# Shaping a nanobody against a DUF3791 protein

A phenylalanine on a loop, flanked by helices bearing tyrosines and charged side chains, marks this site on a DUF3791 domain-containing protein from Oscillospiraceae. The binder is a 122-residue nanobody, numbered sequentially along its chain. All structures and binding outcomes here are computed, not measured.

Target sequence: MSRETTEFVIYIINEVANTRGLYPSKVYKVMESTGCISKYLIPFYDVLHSMSSQSVVEDVLEYVTSRGESL

Starting binder: EVQLQASGGGLVQAGGSLRLSCAASGSNWRMSSAAWYRQSPGKERELVAKSALRVTEYADSVKGRFTISNDAAKNTVDLQMNSLKPEDTAVYYCNADLYNPLARAGDFPDVWGQGTQVTVSS

Modelled complex:
Amino acid sequence: MSRETTEFVIYIINEVANTRGLYPSKVYKVMESTGCISKYLIPFYDVLHSMSSQSVVEDVLEYVTSRGESL
Amino acid sequence: EVQLQASGGGLVQAGGSLRLSCAASGSNWRMSSAAWYRQSPGKERELVAKSALRVTEYADSVKGRFTISNDAAKNTVDLQMNSLKPEDTAVYYCNADLYNPLARAGDFPDVWGQGTQVTVSS
Repeated sequence: MSRETTEFVIYIINEVANTRGLYPSKVYKVMESTGCISKYLIPFYDVLHSMSSQSVVEDVLEYVTSRGESL
Repeated sequence: EVQLQASGGGLVQAGGSLRLSCAASGSNWRMSSAAWYRQSPGKERELVAKSALRVTEYADSVKGRFTISNDAAKNTVDLQMNSLKPEDTAVYYCNADLYNPLARAGDFPDVWGQGTQVTVSS
């Protein structure tokens, strides 16, 4: 995974954490266990990094919710 | 054992349209993200289109002509191919990351379908 993609994933984890009032470690665990990082953020980086952070946060919340988790 | 089934290929004249469909076997599996690839004889397999949630990406050679879409009700991912050219002739393969909404193990198998032949005559 490139440095740019790694930085983007970390940035989005913290944006979700700030938006939902959660610890980043909790957000990471949920995003990782549902595949949000490996199956969404990383493969679609080229499009996602150009979107607003709020739009990506909304996508993350929808992604994990569809897999039976919540943040 | 989960499998993907790609269908909708065939012979069509240049300028025509075809719609490919990709479905997962078994009622418990859902498509998390999906992609269509194609391979012409003697060439490397190339990405045509991929999608997850609201995000789609296309190869430059097909932008504006092909549309990938997910149908949650049918549990399929489709590729609408318009304005077909002879250069689009290839075997088309679908690929998807699947998940089981009843399982929480985080196992998301990456599965490939058998190809479907698309032939575009001039």

At the outset, the binder's CDR2 loop lies across target Y40, F44 and V47, while CDR1 reaches target Y63 and R67, and CDR3 meets target K39 and R67. Each variant is made from the running best and compared with it. All substitutions are in the binder.

## 1. M31I and S51V

After M31I and S51V, does the binder bind more or less avidly? More avidly, the prediction suggests, and this pair gives the new running best. CDR1 position 31 makes no steady target contact before or after, and CDR2 position 51 only grazes target F44 either way. Binder R54 loses some packing against target D59. The contacts explain neither the gain nor which substitution supplies it.

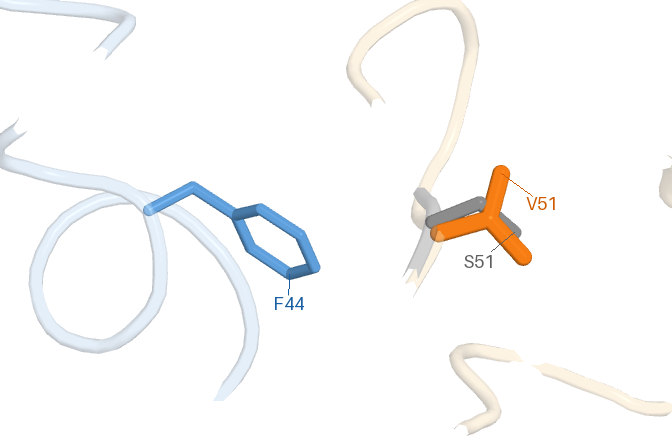
S51V beside target F44, with the old side chain gray, the new one orange and target residues blue. Throughout, dashed lines are the polar contacts of just the one model drawn; a bond that most other predictions lack is treated as absent in the text.

## 2. V55M

True or false: with V55M, the binder no longer binds as well as the running best. True; predicted binding is weaker, so valine stays. This CDR2 valine rests against target F44 and V47, and methionine also reaches Y40, L48 and M51. However, binder R54 loses its hydrogen bond to the target's S55 backbone, and binder E57 leaves target V47. The longer side chain may displace its neighbours.

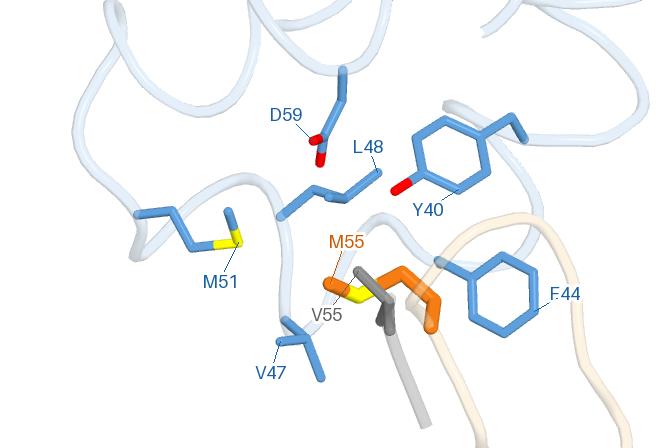
V55M among target Y40, F44, V47, L48 and M51.

## 3. A52W

How does A52W affect recognition of the target? Predicted recognition suffers greatly, and the substitution is dropped. The CDR2 alanine tucks its methyl group against target Y40 and F44. With tryptophan, the binder cannot be placed reliably, so there are no new contacts to read. The large rings probably have no room.

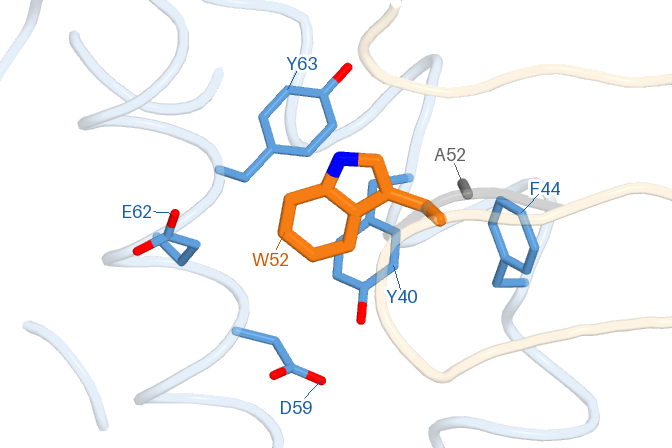
A52W with target Y40, F44 and Y63.

## 4. Y99P and R104H

Do Y99P and R104H make binding more or less avid? Less avid, by prediction, and neither is kept. In CDR3, proline touches target R67 as tyrosine does, while position 104 has no lasting contact in either form. Losing the aromatic ring or constraining the loop might hurt, but the two substitutions cannot be separated.

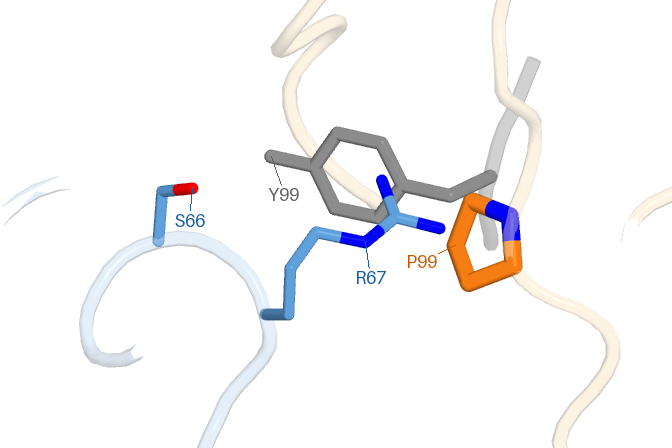
Y99P near target S66 and R67.

## 5. V51I

True or false: V51I leaves the binder less able to hold the target. False; it is predicted to bind about as well, and the running best retains valine. Both side chains merely brush target F44, so the extra carbon seems to find nothing useful to do.

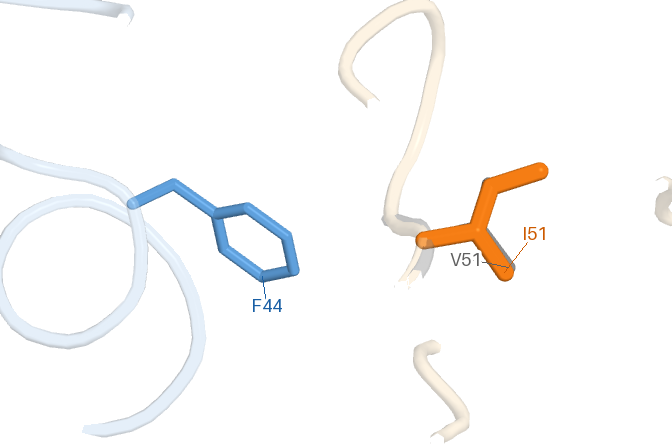
V51I beside target F44.

## 6. L53V

What does L53V do to recognition? Modelled recognition suffers, so leucine remains. This CDR2 leucine lies among target Y40, D59, E62 and Y63. The shorter valine no longer reaches E62, and binder F108 also loses touch with target G35. Leucine's length and shape probably fill this space better.

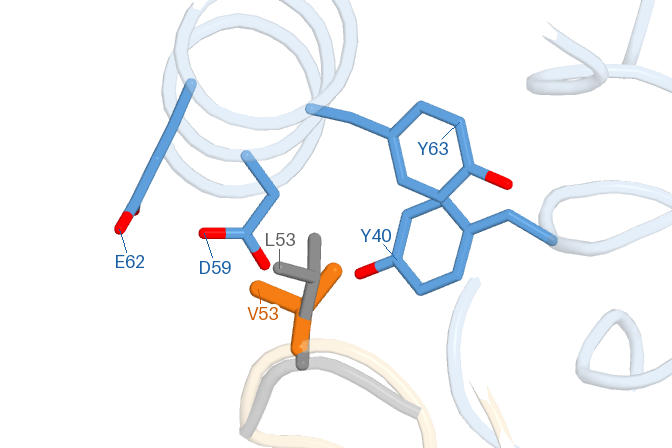
L53V among target Y40, D59, E62 and Y63.

## 7. A52I

After A52I, is the target bound more or less avidly? Far less avidly, the model indicates, and alanine is retained. Isoleucine keeps alanine's contacts with target Y40 and F44 and adds Y63. Taken with the tryptophan result, this suggests a tight space where added bulk hinders seating, even when it touches more of the target.

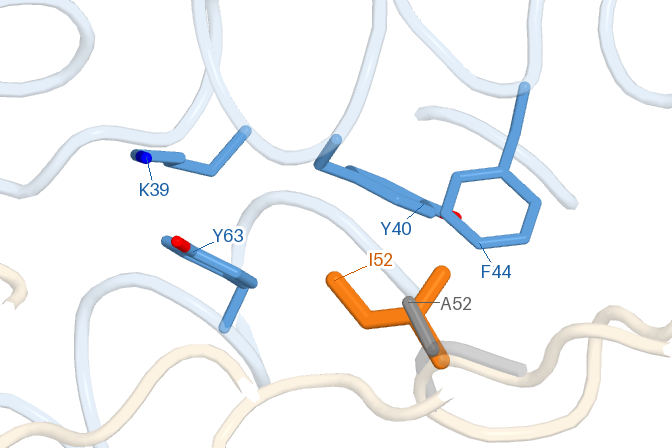
A52I against target Y40, F44 and Y63.

## 8. R54M

True or false: with R54M, the binder falls short of the running best. True, by a wide predicted margin, so arginine stays. In CDR2 it forms a salt bridge with target D59 and a hydrogen bond to the target's S55 backbone. Methionine has neither the charge nor a hydrogen-bond donor and makes no steady contact, which probably explains the loss.

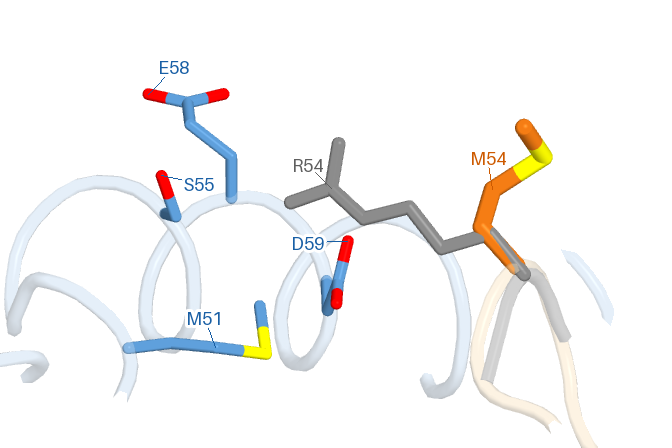
R54M near target S55 and D59.

## 9. E57M

Could you explain how E57M affects recognition? Predicted recognition improves, and this variant becomes the running best. The CDR2 glutamate touches target V47 but puts a negative charge close to target D46. Methionine lies against F44, D46 and V47, plausibly relieving repulsion while covering more hydrophobic surface.

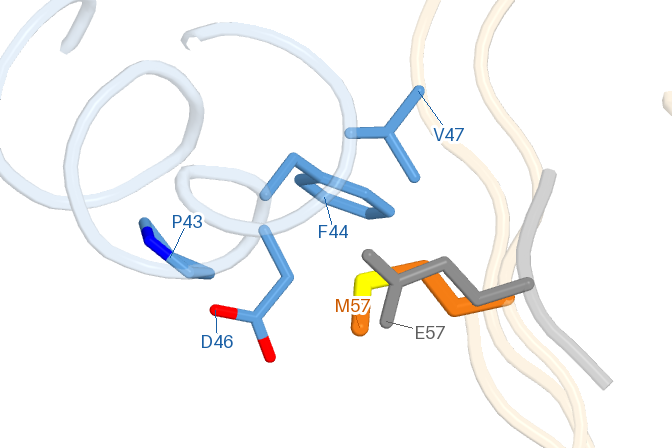
E57M beside target F44, D46 and V47.

## 10. A52W

With M57 in place, does A52W make binding more or less avid? Much less avid, according to the prediction, and it is set aside. Alanine still nestles against target Y40 and F44, while tryptophan again yields no trustworthy arrangement of the complex. The change at 57 apparently makes no room for it.

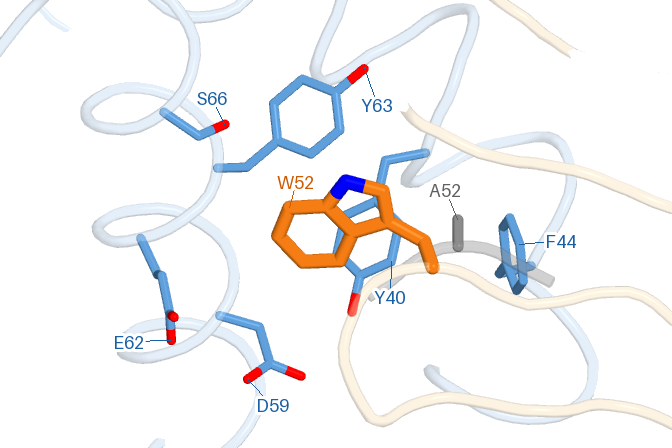
A52W with target Y40, F44, Y63 and S66.

## 11. S32G

True or false: S32G weakens the binder's hold. False; predicted binding is better, and glycine joins the running best. The CDR1 serine hydrogen-bonds to target Y63 and R67, whereas glycine only skims R67. Binder D97 also loses its salt bridge to target K39. These losses do not explain a gain, though removing the side chain may let nearby groups settle more comfortably.

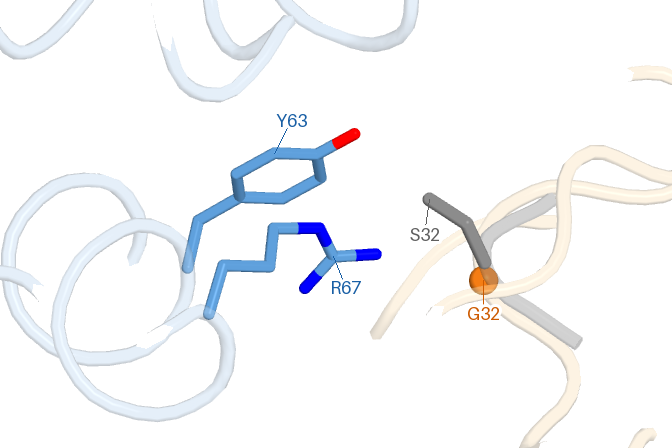
S32G near target Y63 and R67.

## 12. L102N

What is the effect of L102N on recognition? It looks essentially the same in the model, and leucine is left in place. Neither residue at this CDR3 position stays in contact with the target, which fits the indifference to a hydrophobic or polar side chain.

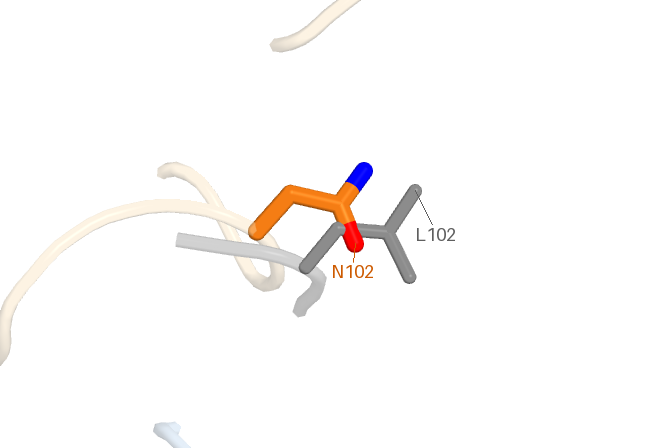
L102N, with no target residue close enough to draw.

## 13. V55L

After V55L, does avid binding grow or fade? It fades sharply in the prediction, so the running best stands. Leucine adds target L48 to valine's contacts with Y40, F44 and V47. But binder R54 loses its hydrogen bond to the target's S55 backbone, binder M57 leaves target D46, and binder Y99 leaves target S66. As with methionine, extra length seems to unsettle the surrounding fit.

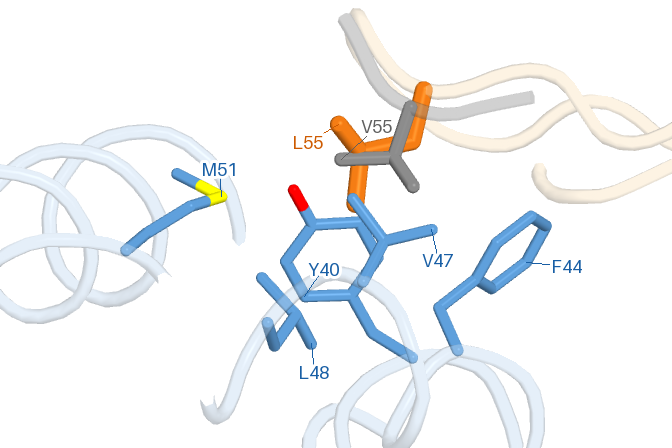
V55L among target Y40, F44, V47 and L48.

## 14. D97K

True or false: with D97K, the binder no longer matches the running best. True; it is expected to bind far less well, and aspartate stays. Both CDR3 residues touch target K39, but lysine brings like charges together, a likely source of repulsion. Binder D110 loses its salt bridge to K39, and a new one between binder R104 and target E69 does not make up the difference.

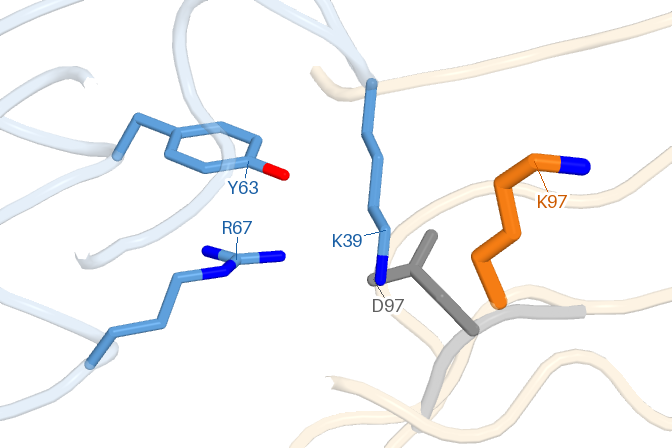
D97K near target K39, Y63 and R67.

## 15. L53H

How well is the target recognised after L53H? Much less well, the computation suggests, and histidine is discarded. It keeps leucine's contacts with target Y40, D59, E62 and Y63 and adds a hydrogen bond to the D59 backbone. Binder R54 gains a salt bridge to target E62 but loses its bond to the target's S55 backbone, and binder D110 loses its salt bridge to target K39. A flat, polar ring seems a poor replacement for leucine here.

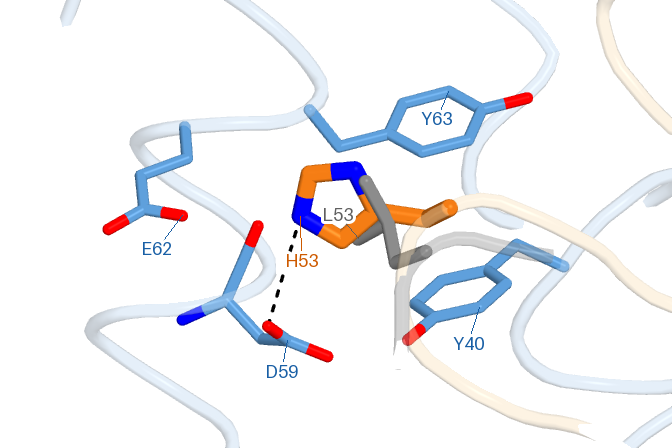
L53H among target Y40, D59, E62 and Y63.

## 16. Y99E and F108M

With Y99E and F108M, is binding more or less avid? Less avid in the model, so neither is carried forward. Tyrosine rests against target S66 and R67; glutamate hydrogen-bonds to S66 and forms a salt bridge with R67. At CDR3 position 108, methionine keeps phenylalanine's contact with target R67 but not T34. The salt bridge from binder D110 to target K39 also disappears. Losing aromatic surface may outweigh the new polar bonds, but neither substitution can be blamed alone.

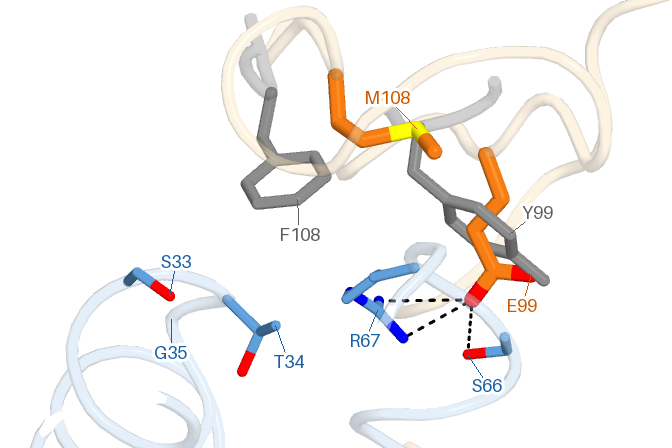
Y99E and F108M near target T34, S66 and R67.

## 17. W29R

True or false: W29R makes the binder bind less well. False; predicted binding improves, giving a new running best. Neither side chain at this CDR1 position holds a steady target contact. However, binder S33 now lies against target K39 and hydrogen-bonds to its backbone, while binder A105 meets the target's own S33. The benefit is probably indirect, through how the loops sit.

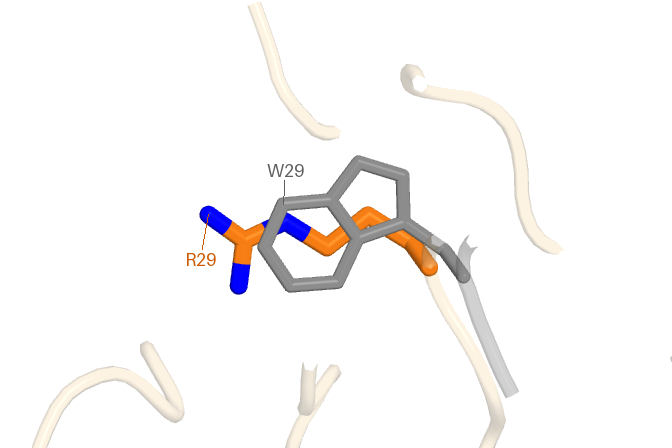
W29R, with no target residue near enough to show.

## 18. V55L and D110Q

What happens to recognition with V55L and D110Q? It suffers badly in the prediction, and both are dropped. Leucine again adds target L48 to valine's contacts, while binder R54 loses its bond to the target's S55 backbone. In CDR3, glutamine replaces aspartate's salt bridge to target K39 with a hydrogen bond. Since V55L alone gives a large predicted loss in variant 13, the cost of D110Q remains unknown.

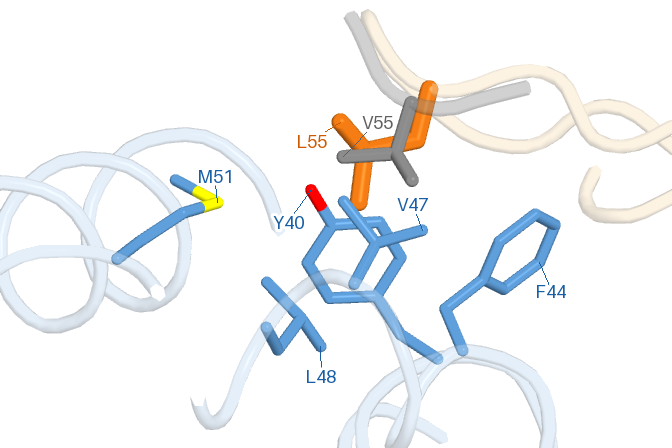
V55L beside target Y40, F44, V47, L48 and M51.

## 19. D97Q

After D97Q, does the binder bind more or less avidly? Far less avidly, by prediction, so aspartate is kept. In the running best it touches target K39 and forms a salt bridge with target R67. Glutamine still touches K39 and hydrogen-bonds to Y63 and R67, but the salt bridge goes, as do binder S33's contacts with K39. Together with D97K, this suggests that the negative charge matters between these basic target residues.

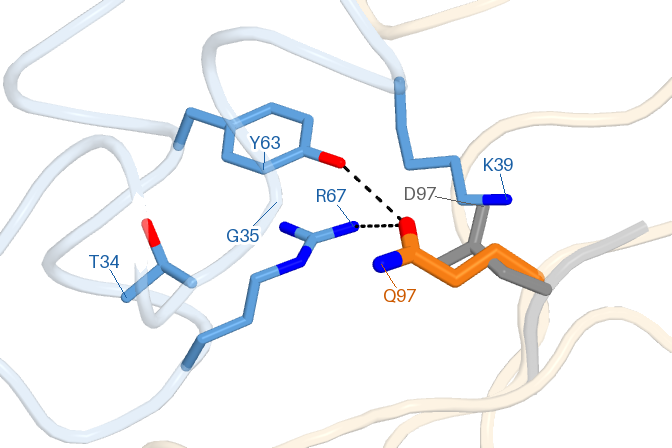
D97Q among target K39, Y63 and R67.

## The resulting design

The overall best is variant 17, carrying W29R, M31I, S32G, S51V and E57M. Its predicted binding is far better than the starting binder's, and its interface is modelled with confidence.

Final binder: EVQLQASGGGLVQAGGSLRLSCAASGSNRRIGSAAWYRQSPGKERELVAKVALRVTMYADSVKGRFTISNDAAKNTVDLQMNSLKPEDTAVYYCNADLYNPLARAGDFPDVWGQGTQVTVSS

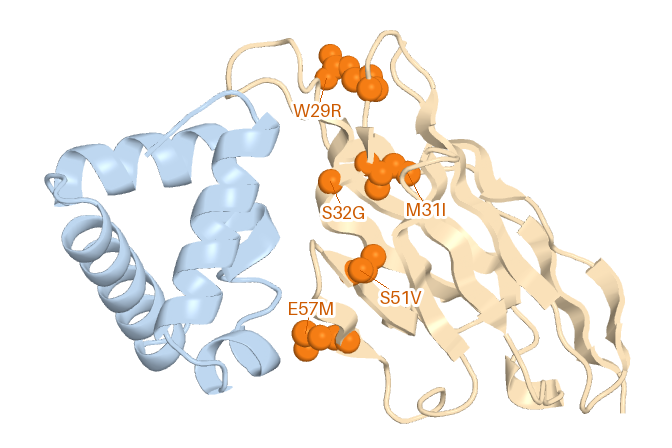
The final complex, with the target pale blue, the binder pale orange and side chains that differ from the start as orange spheres.

## What does this target want from a binder?

The predictions favor a closely fitted CDR2 over target Y40, F44 and V47: a tiny alanine at binder position 52, leucine at 53 and a compact valine at 55. They favor arginine at 54 to engage target D59 and the S55 backbone, and methionine over glutamate at 57, beside target D46.

Around target K39 and R67, they favor aspartate at binder position 97 and glycine over serine at 32. Binder D110 pairs with K39, and the aromatic Y99 and F108 cover nearby target surface, though none of these three is tested alone. Arginine is preferred to tryptophan at 29, apparently through an indirect effect.

The changes to avoid, on these predictions, are extra bulk at 52 or 55, a shorter or polar residue at 53, and loss of the charge at 54 or 97. Added contacts are no guarantee of better predicted binding, particularly when existing ones are disturbed.